# Shaping a minibinder against a HicB-like antitoxin

The target is a Sulfurimonas protein with a HicB-like antitoxin domain; the sequence used may cover only one domain. Its binding site combines a patch of strands, part of a helix and loops rich in acidic residues.

Target sequence: MMKKQITKFYKIKELKNMQYIAFMHKEDDDYVAVVPDLGFTSSYGETFAKAVEMIKEAAELYCEDLKTLPKASTLEELLQRDDLDLEPNAIPQLIDVKIS

Starting binder, 83 residues: QAIPAAEFEALARKRVPGGIDRFFEDYPEISPEGQAELRRVVGEAVDEYFREHAGQENFTARDRVAFFEFFNRAVREAAREVR

The predicted pose of the binder on its target:
């Protein structure tokens, strides 16, 4: 369980959102995030909250200029993939990705 | 906790086809010939990336993130050329 949920700080303007699963794990002094549905878009931050912020920004950039949004897989679908090779301590985190 | 270069390269090469295939789901207008060309161009870019990093024995978490930033950019650039 991460030290703290920062739910009250994520109330932002939501015109259109897609939700994607990011796998988060801690490695050395970083929290690392990977979004398999978005070409394994990855980011890191020194705290869990920062890594979530950074992966949301990276995901929004990935989706910029796409004609169609990538499929948002369920956790069960992702766990059946043979290319994830998740870190043992990875946890799924649902991230809201703003789409204009 | 850097991982050995060979281990990371194996992981990256395992993930590359899936990333490219998901991209084609987003751009169904790309012809089979364009898809083959995109796979070839991206594959060459990935080969060059690991060749340029051949002296690097280990890839840290930040190094691995940097690879996927490069990969996604390479796919987008190749896609512009084949469309």
């Amino acid at each position: 369980m991460m030290k703290k949920q920062i739910t009250k700080f994520y109330k932002i303007k939501e015109l259109k959102n897609m939700q994607y699963i990011a796998f988060m794990h801690k490695e050395d002094d970083d929290y690392v995030a990977v979004v398999p549905d978005l070409g394994f878009t990855s980011s890191y931050g020194e705290t869990f909250a920062k890594a979530v912020e950074m992966i949301k920004e990276a995901a929004e950039l990935y989706c910029e200029d796409l004609k169609t949004l990538p499929k948002a897989s369920t956790l069960e679908e992702l766990l059946q993939r043979d290319d994830l090779d998740l870190e043992p301590n990875a946890i799924p985190q649902l991230i809201d990705v703003k789409i204009s | 906790q850097a991982i050995p270069a060979a281990e990371f390269e194996a992981l990256a090469r395992k993930r590359v086809p899936g990333g490219i295939d998901r991209f084609f789901e987003d751009y169904p207008e790309i012809s089979p010939e364009g898809q083959a060309e995109l796979r070839r161009v991206v594959g060459e870019a990935v080969d060059e990336y690991f060749r340029e990093h051949a002296g690097q024995e280990n890839f840290t978490a930040r190094d691995r993130v940097a690879f996927f930033e490069f990969f996604n950019r390479a796919v987008r650039e190749a896609a512009r050329e084949v469309r």

All structures and binding changes here are computed, not measured at the bench. Each round mutates the baseline, meaning the best design so far, and mutations always refer to the binder.

## The loop after helix 1

Round 1 makes p.Tyr27Ser. The tyrosine rests against target Leu66 and Lys67 and hydrogen-bonds to the Asp65 backbone. Upon this mutation, the complex is predicted to form more readily, and Ser27 joins the baseline. The serine only grazes target Leu66, but binder Phe23 now packs there and binder Arg76 pairs with target Asp65. Removing the ring may let these side chains settle closer.

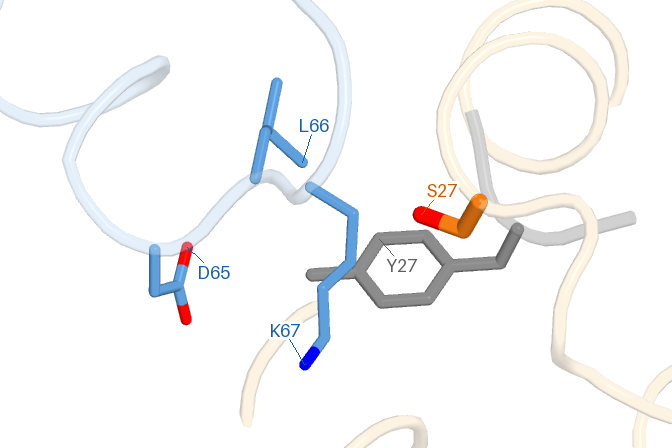
The p.Tyr27Ser site, with the old side chain gray, the new one orange, and target Asp65, Leu66 and Lys67 blue. These views use one predicted model apiece and draw its polar contacts as dashes; the text follows the consensus of the predictions, so the two can differ.

## Charged residues along helices 1 and 3

Round 2 tries p.Arg15Phe/p.Glu25Lys/p.Arg76Glu. In helix 1, Arg15 lies against target Phe40 and bonds to the Asp83 and Leu84 backbones, while Glu25 skims target Thr68. In helix 3, Arg76 engages target Tyr62 and Asp65. Computed binding is far weaker. No reliable pose emerges, so a repulsion between the new Glu76 and target Asp65 is only a guess.

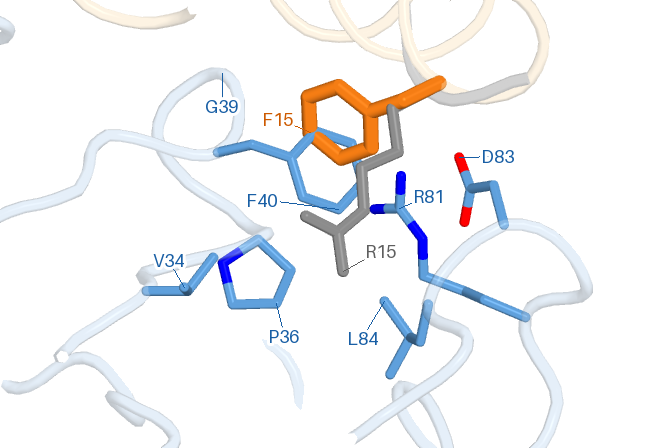
The p.Arg15Phe mutation laid onto the earlier pose, near target Phe40, Asp83 and Leu84.

Round 3 makes p.Leu11Arg/p.Arg76Asn. Leu11 in helix 1 touches target Asp85, and Arg76 holds target Tyr62 and Asp65. Where both are replaced, predicted affinity falls sharply. Arg11 gains salt bridges to target Asp85 and Glu87, but Asn76 finds no lasting partner, and binder Lys14 and Arg15 lose contacts with the acidic loop. The new ion pairs apparently cannot cover those losses.

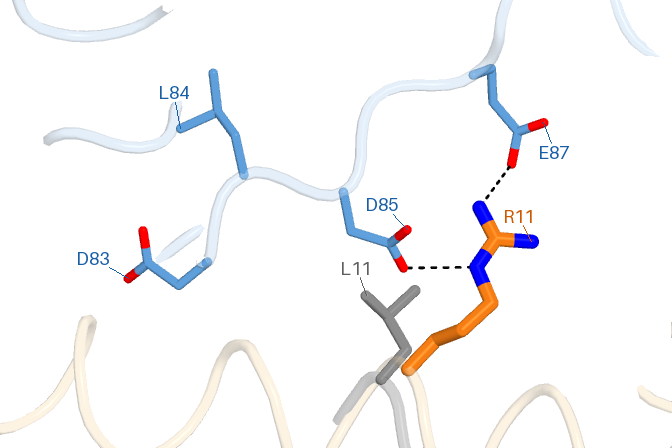
The p.Leu11Arg site beside target Asp85 and Glu87.

Round 4 brings p.Ile3Arg/p.Arg15Gln. Ile3, in the N-terminal loop, has no consistent partner, whereas Arg15 contacts target Phe40, Asp83 and Leu84. With these mutations, the modelled complex forms about as readily, and neither is kept. Arg3 pairs with target Asp85 and Glu87 as binder Lys14 loses its bridge to that aspartate. Gln15 reproduces the arginine's contacts, suggesting that they depend on reach and hydrogen-bond donors more than on charge.

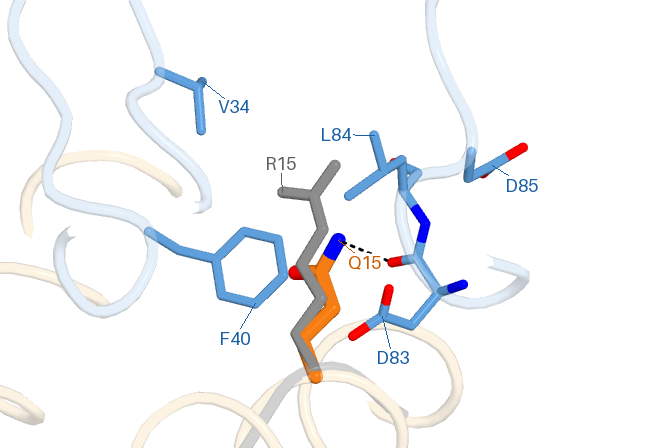
The p.Arg15Gln site with target Phe40, Asp83 and Leu84.

## Helix 3 over the strands

Round 5 tests p.Arg62Tyr/p.Arg64Phe, replacing arginines that pair with target Asp30 and Glu27, respectively; the first also leans on target Tyr44. The computation gives much weaker binding and cannot place the binder with confidence. Aromatic rings cannot supply salt bridges, which is a plausible cause, though the two effects cannot be separated.

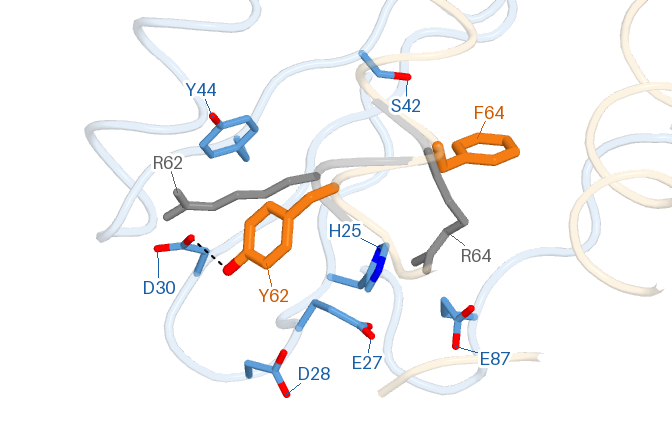
The p.Arg62Tyr/p.Arg64Phe sites near target Glu27, Asp30 and Tyr44.

Round 6, p.Phe68Tyr, adds a hydroxyl to the ring resting on target Phe40. Where this is done, predicted affinity slips. The tyrosine still meets Phe40, but binder Arg15 lets go of target Asp83, and binder Phe23 of target Leu66. Accommodating the hydroxyl may shift the binder enough to loosen helix 1.

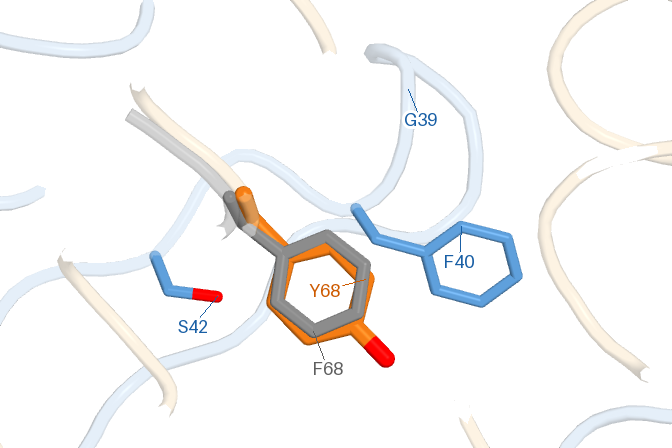
The p.Phe68Tyr site with target Gly39, Phe40 and Ser42.

## Helix 1 and the surrounding target loops

Round 7 makes p.Arg22Phe. This helix 1 arginine pairs with target Asp37 and bonds to the Lys71 backbone, though it sits near the like-charged target Arg81. Upon the swap, the complex is predicted to form far less readily. The ring packs against target Leu66, Leu69 and Pro70, and binder Asp26 loses its contact with that proline. Hydrophobic packing seems a poor trade for the original polar arrangement.

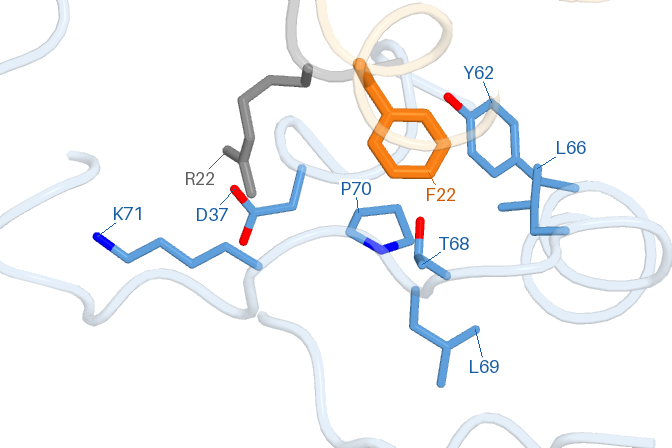
The p.Arg22Phe site among target Asp37, Leu66, Leu69 and Pro70.

Round 8 combines p.Gln1His/p.Leu11Tyr/p.Lys14Arg. Gln1 touches target Glu27, Leu11 touches target Asp85, and Lys14 spans target Asp82, Asp83 and Asp85. Computed binding is far weaker for this trio. With no trustworthy pose, there are no contacts to explain why.

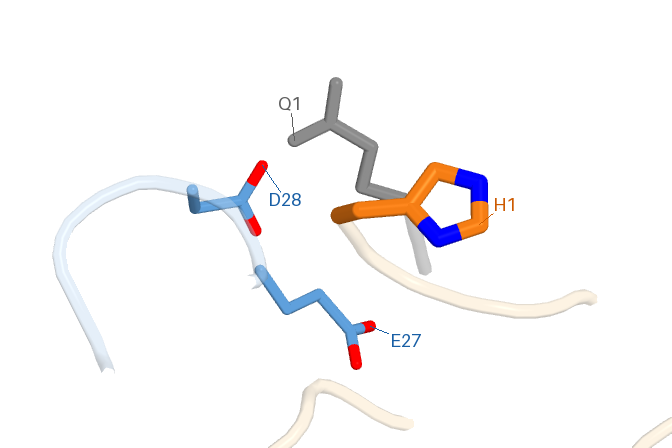
The p.Gln1His site near target Glu27 and Asp28.

Round 9, p.Arg22Tyr, returns to the arginine that holds target Asp37 and Lys71. With tyrosine there, modelled affinity drops steeply. It bonds to the target Thr68 and Leu69 backbones and packs against Leu69 and Pro70, while binder Asp26 again loses the proline. Both rings tried here move onto this loop, where they may crowd the end of helix 1.

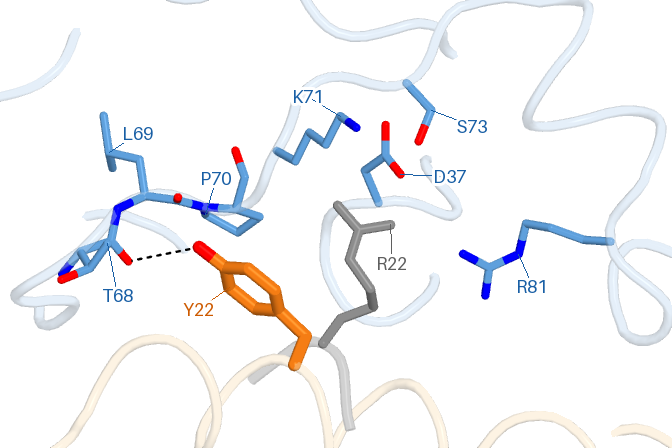
The p.Arg22Tyr site with target Asp37, Thr68, Leu69 and Pro70.

## Polar contacts across both helices

Round 10 tries p.Arg15Phe/p.Asp26Glu/p.Arg64Thr. Arg15 bonds to the target backbone at Asp83 and Leu84, Asp26 meets target Thr68 and Pro70, and Arg64 pairs with target Glu27. After these mutations, the complex is expected to form far less readily. The pose is uncertain, but phenylalanine lacks side-chain donors and threonine lacks charge, so either could contribute, as could the longer acid.

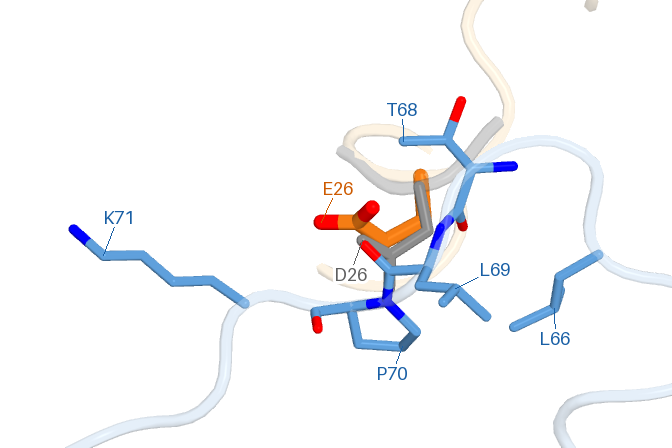
The p.Asp26Glu site near target Leu66, Thr68 and Pro70.

Round 11 makes p.Gly18Leu/p.Asn72Lys. Gly18 in helix 1 hardly reaches target Asp83; Asn72 in helix 3 bonds to target Thr41 and the Gly39 backbone and touches Tyr62. The computed result is much weaker binding. Leu18 gains packing against target Phe40 and Asp83, but binder Arg15 loses that aspartate, and Lys72 keeps only the tyrosine contact. Crowding and lost hydrogen bonds may both matter.

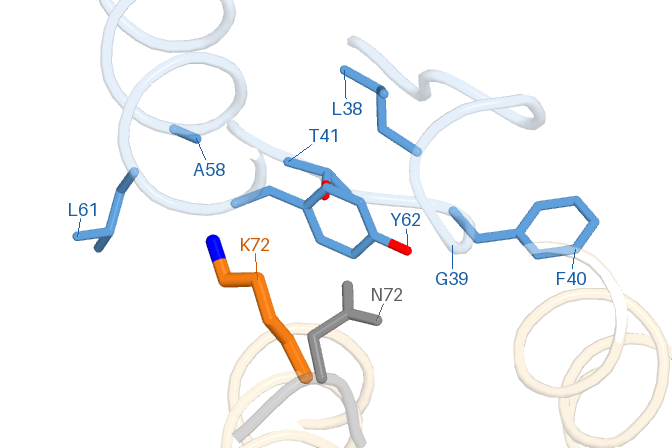
The p.Asn72Lys site with target Gly39, Thr41 and Tyr62.

Round 12 tests p.Asp26Glu/p.Arg64Glu, altering the contact with target Thr68 and Pro70 and the salt bridge to target Glu27. Where both are made, predicted affinity falls a long way. Glu26 keeps the proline but bonds to target Tyr62 instead of Thr68, and Glu64 merely brushes target Val34. Reversing a charge that faced a glutamate is probably costly, although it is not tested alone.

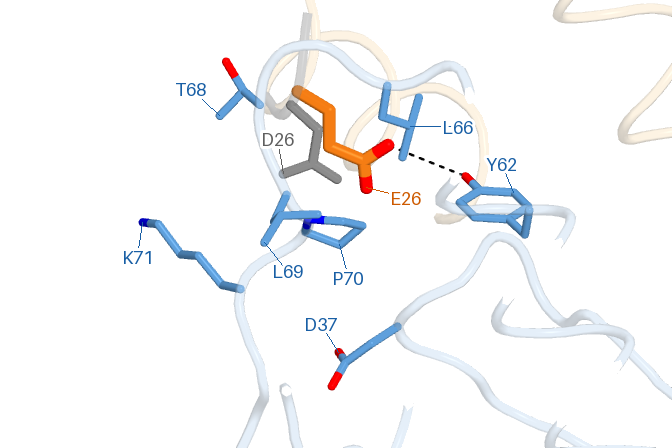
The p.Asp26Glu site with target Tyr62, Thr68 and Pro70.

Round 13 combines p.Lys14Gln/p.Glu29Arg/p.Phe68Tyr. Lys14 engages target Asp82, Asp83 and Asp85, loop residue Glu29 grazes target Lys67, and Phe68 rests on target Phe40. Upon these changes, the modelled complex forms much less readily. Gln14 keeps the lysine's contacts apart from the salt bridge, Arg29 finds no stable partner, and Tyr68 stays on target Phe40. That tyrosine is unfavorable alone, and the other mutations seem to add to the cost.

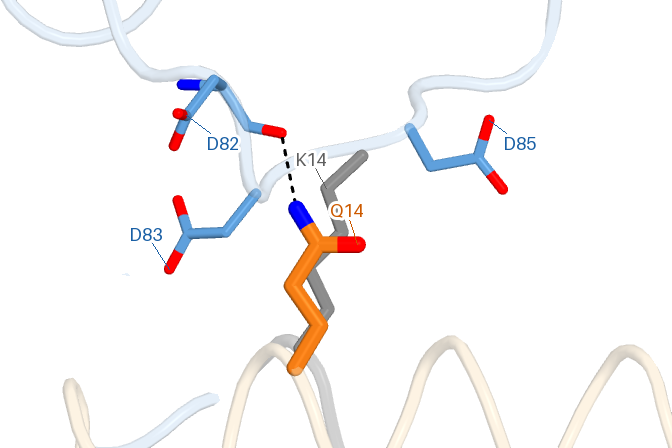
The p.Lys14Gln site beside target Asp82, Asp83 and Asp85.

## The helix ends and flanking loops

Round 14 makes p.Ile3Arg/p.Asp26Asn/p.Thr60Arg. Loop residues Ile3 and Thr60 have no regular partners, while Asp26 meets target Thr68 and Pro70. Computed binding is tighter, and all three enter the baseline. Arg3 pairs with target Asp85 and Glu87, and Arg60 with target Asp28. Asn26 settles along target Leu66, Thr68 and Pro70, hydrogen-bonding to the threonine and pairing backbones with Lys67 and Thr68.

Added positive charge and a neutral amide plausibly suit this acidic surface, but no single mutation can take the credit. Binder Lys14 and Arg22 lose their salt bridges here, so those ion pairs appear dispensable in this setting.

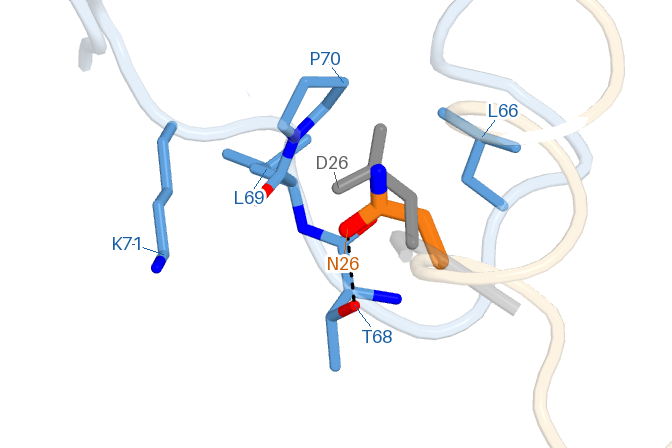
The p.Asp26Asn site along target Leu66, Thr68 and Pro70.

Round 15 tries p.Arg15Thr/p.Arg60Ala/p.Arg76Lys. Arg15 holds target Phe40, Asp83 and Leu84, Arg60 pairs with target Asp28, and Arg76 now lies against target Leu61. Where all three are replaced, expected affinity drops sharply. Thr15 retains only the phenylalanine contact and Ala60 loses the salt bridge. Lys76 bonds to target Leu61, Tyr62 and Asp65, which makes the two short side chains the likelier causes.

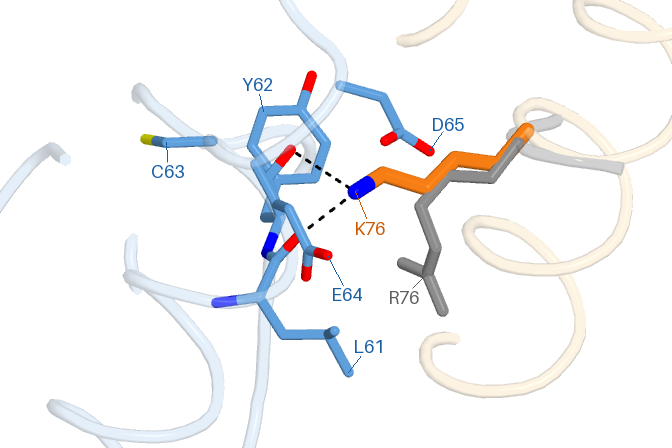
The p.Arg76Lys site with target Leu61, Tyr62 and Asp65.

Round 16, p.Arg60Met, changes only the partner of target Asp28. Upon this mutation, the complex is predicted to form far less readily. Methionine just skims target Glu27 and Asp28. Because it is long but neutral, the result suggests that this position contributes mainly through charge.

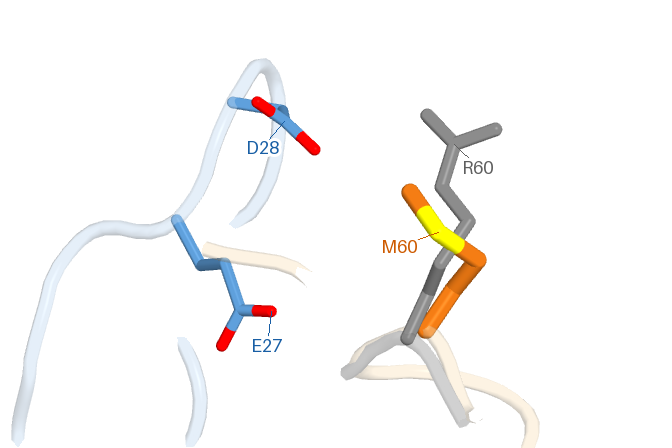
The p.Arg60Met site beside target Glu27 and Asp28.

## Around target Gly39 and the binder termini

Round 17 makes p.Gln1Gly/p.Gly19Ala. The Gln1 backbone bonds to target Glu27, and Gly19 in helix 1 lightly touches target Tyr62. The computation gives tighter binding, and both mutations are kept. Gly1 makes only glancing contacts, while Ala19 packs against target Gly39. Its methyl group may fill a small gap and steady the helix, though the terminal change could also contribute.

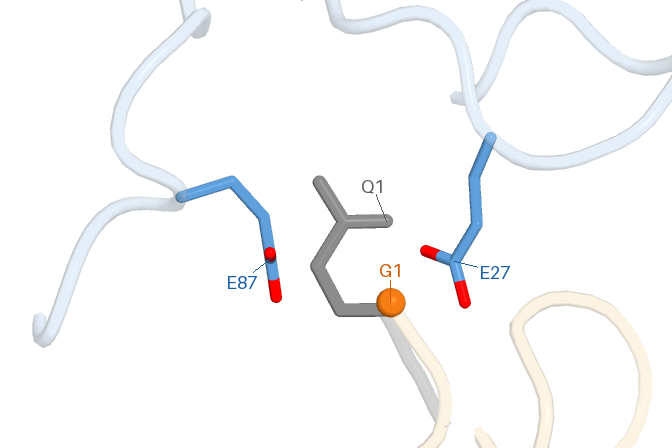
The p.Gln1Gly site near target Glu27 and Glu87.

Round 18 tests p.Phe68Asn/p.Arg83His. Phe68 rests on target Phe40, and the terminal Arg83 bonds to the target Asp65 backbone. Where both are changed, predicted affinity is roughly preserved, and the baseline stands. His83 has no lasting contact, but Asn68 bonds to target Ser42 and the Phe40 backbone. These hydrogen bonds, which tyrosine does not make here, may offset the lost ring packing.

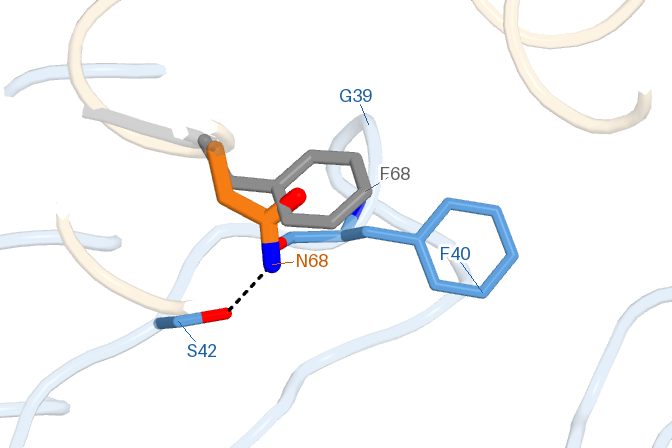
The p.Phe68Asn site with target Gly39, Phe40 and Ser42.

## The whole interface

The best design carries p.Gln1Gly/p.Ile3Arg/p.Gly19Ala/p.Asp26Asn/p.Tyr27Ser/p.Thr60Arg. It is predicted to bind far better than the starting binder, with a confidently modelled interface.

Final sequence: GARPAAEFEALARKRVPGAIDRFFENSPEISPEGQAELRRVVGEAVDEYFREHAGQENFRARDRVAFFEFFNRAVREAAREVR

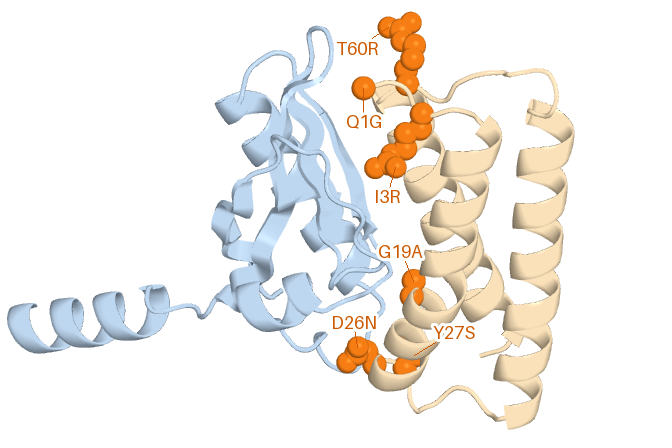
The final complex, with the target pale blue, the binder pale orange and side chains that differ from the start as orange spheres.

The predictions favor a binder that meets the target's acidic residues with long, positive side chains: Arg3 at target Asp85 and Glu87, Arg60 at target Asp28, Arg62 at target Asp30, Arg64 at target Glu27, and Arg76 and Arg80 near target Asp65. Among these, only Arg60 is tested in isolation. Binder position 15 suits a long hydrogen-bond donor, arginine or possibly glutamine, while asparagine fits positions 26 and 72.

Close packing comes from binder Ala19, Phe23 and Val65, with a small residue preferred at 27 and phenylalanine, or perhaps asparagine, at 68. The models disfavor aromatic rings at 22, tyrosine at 68 and loss of charge at 60. On the less direct evidence of combined mutations, they also disfavor acids at 64 or 76, phenylalanine or threonine at 15, and trading the helix 3 salt bridges for aromatic bulk.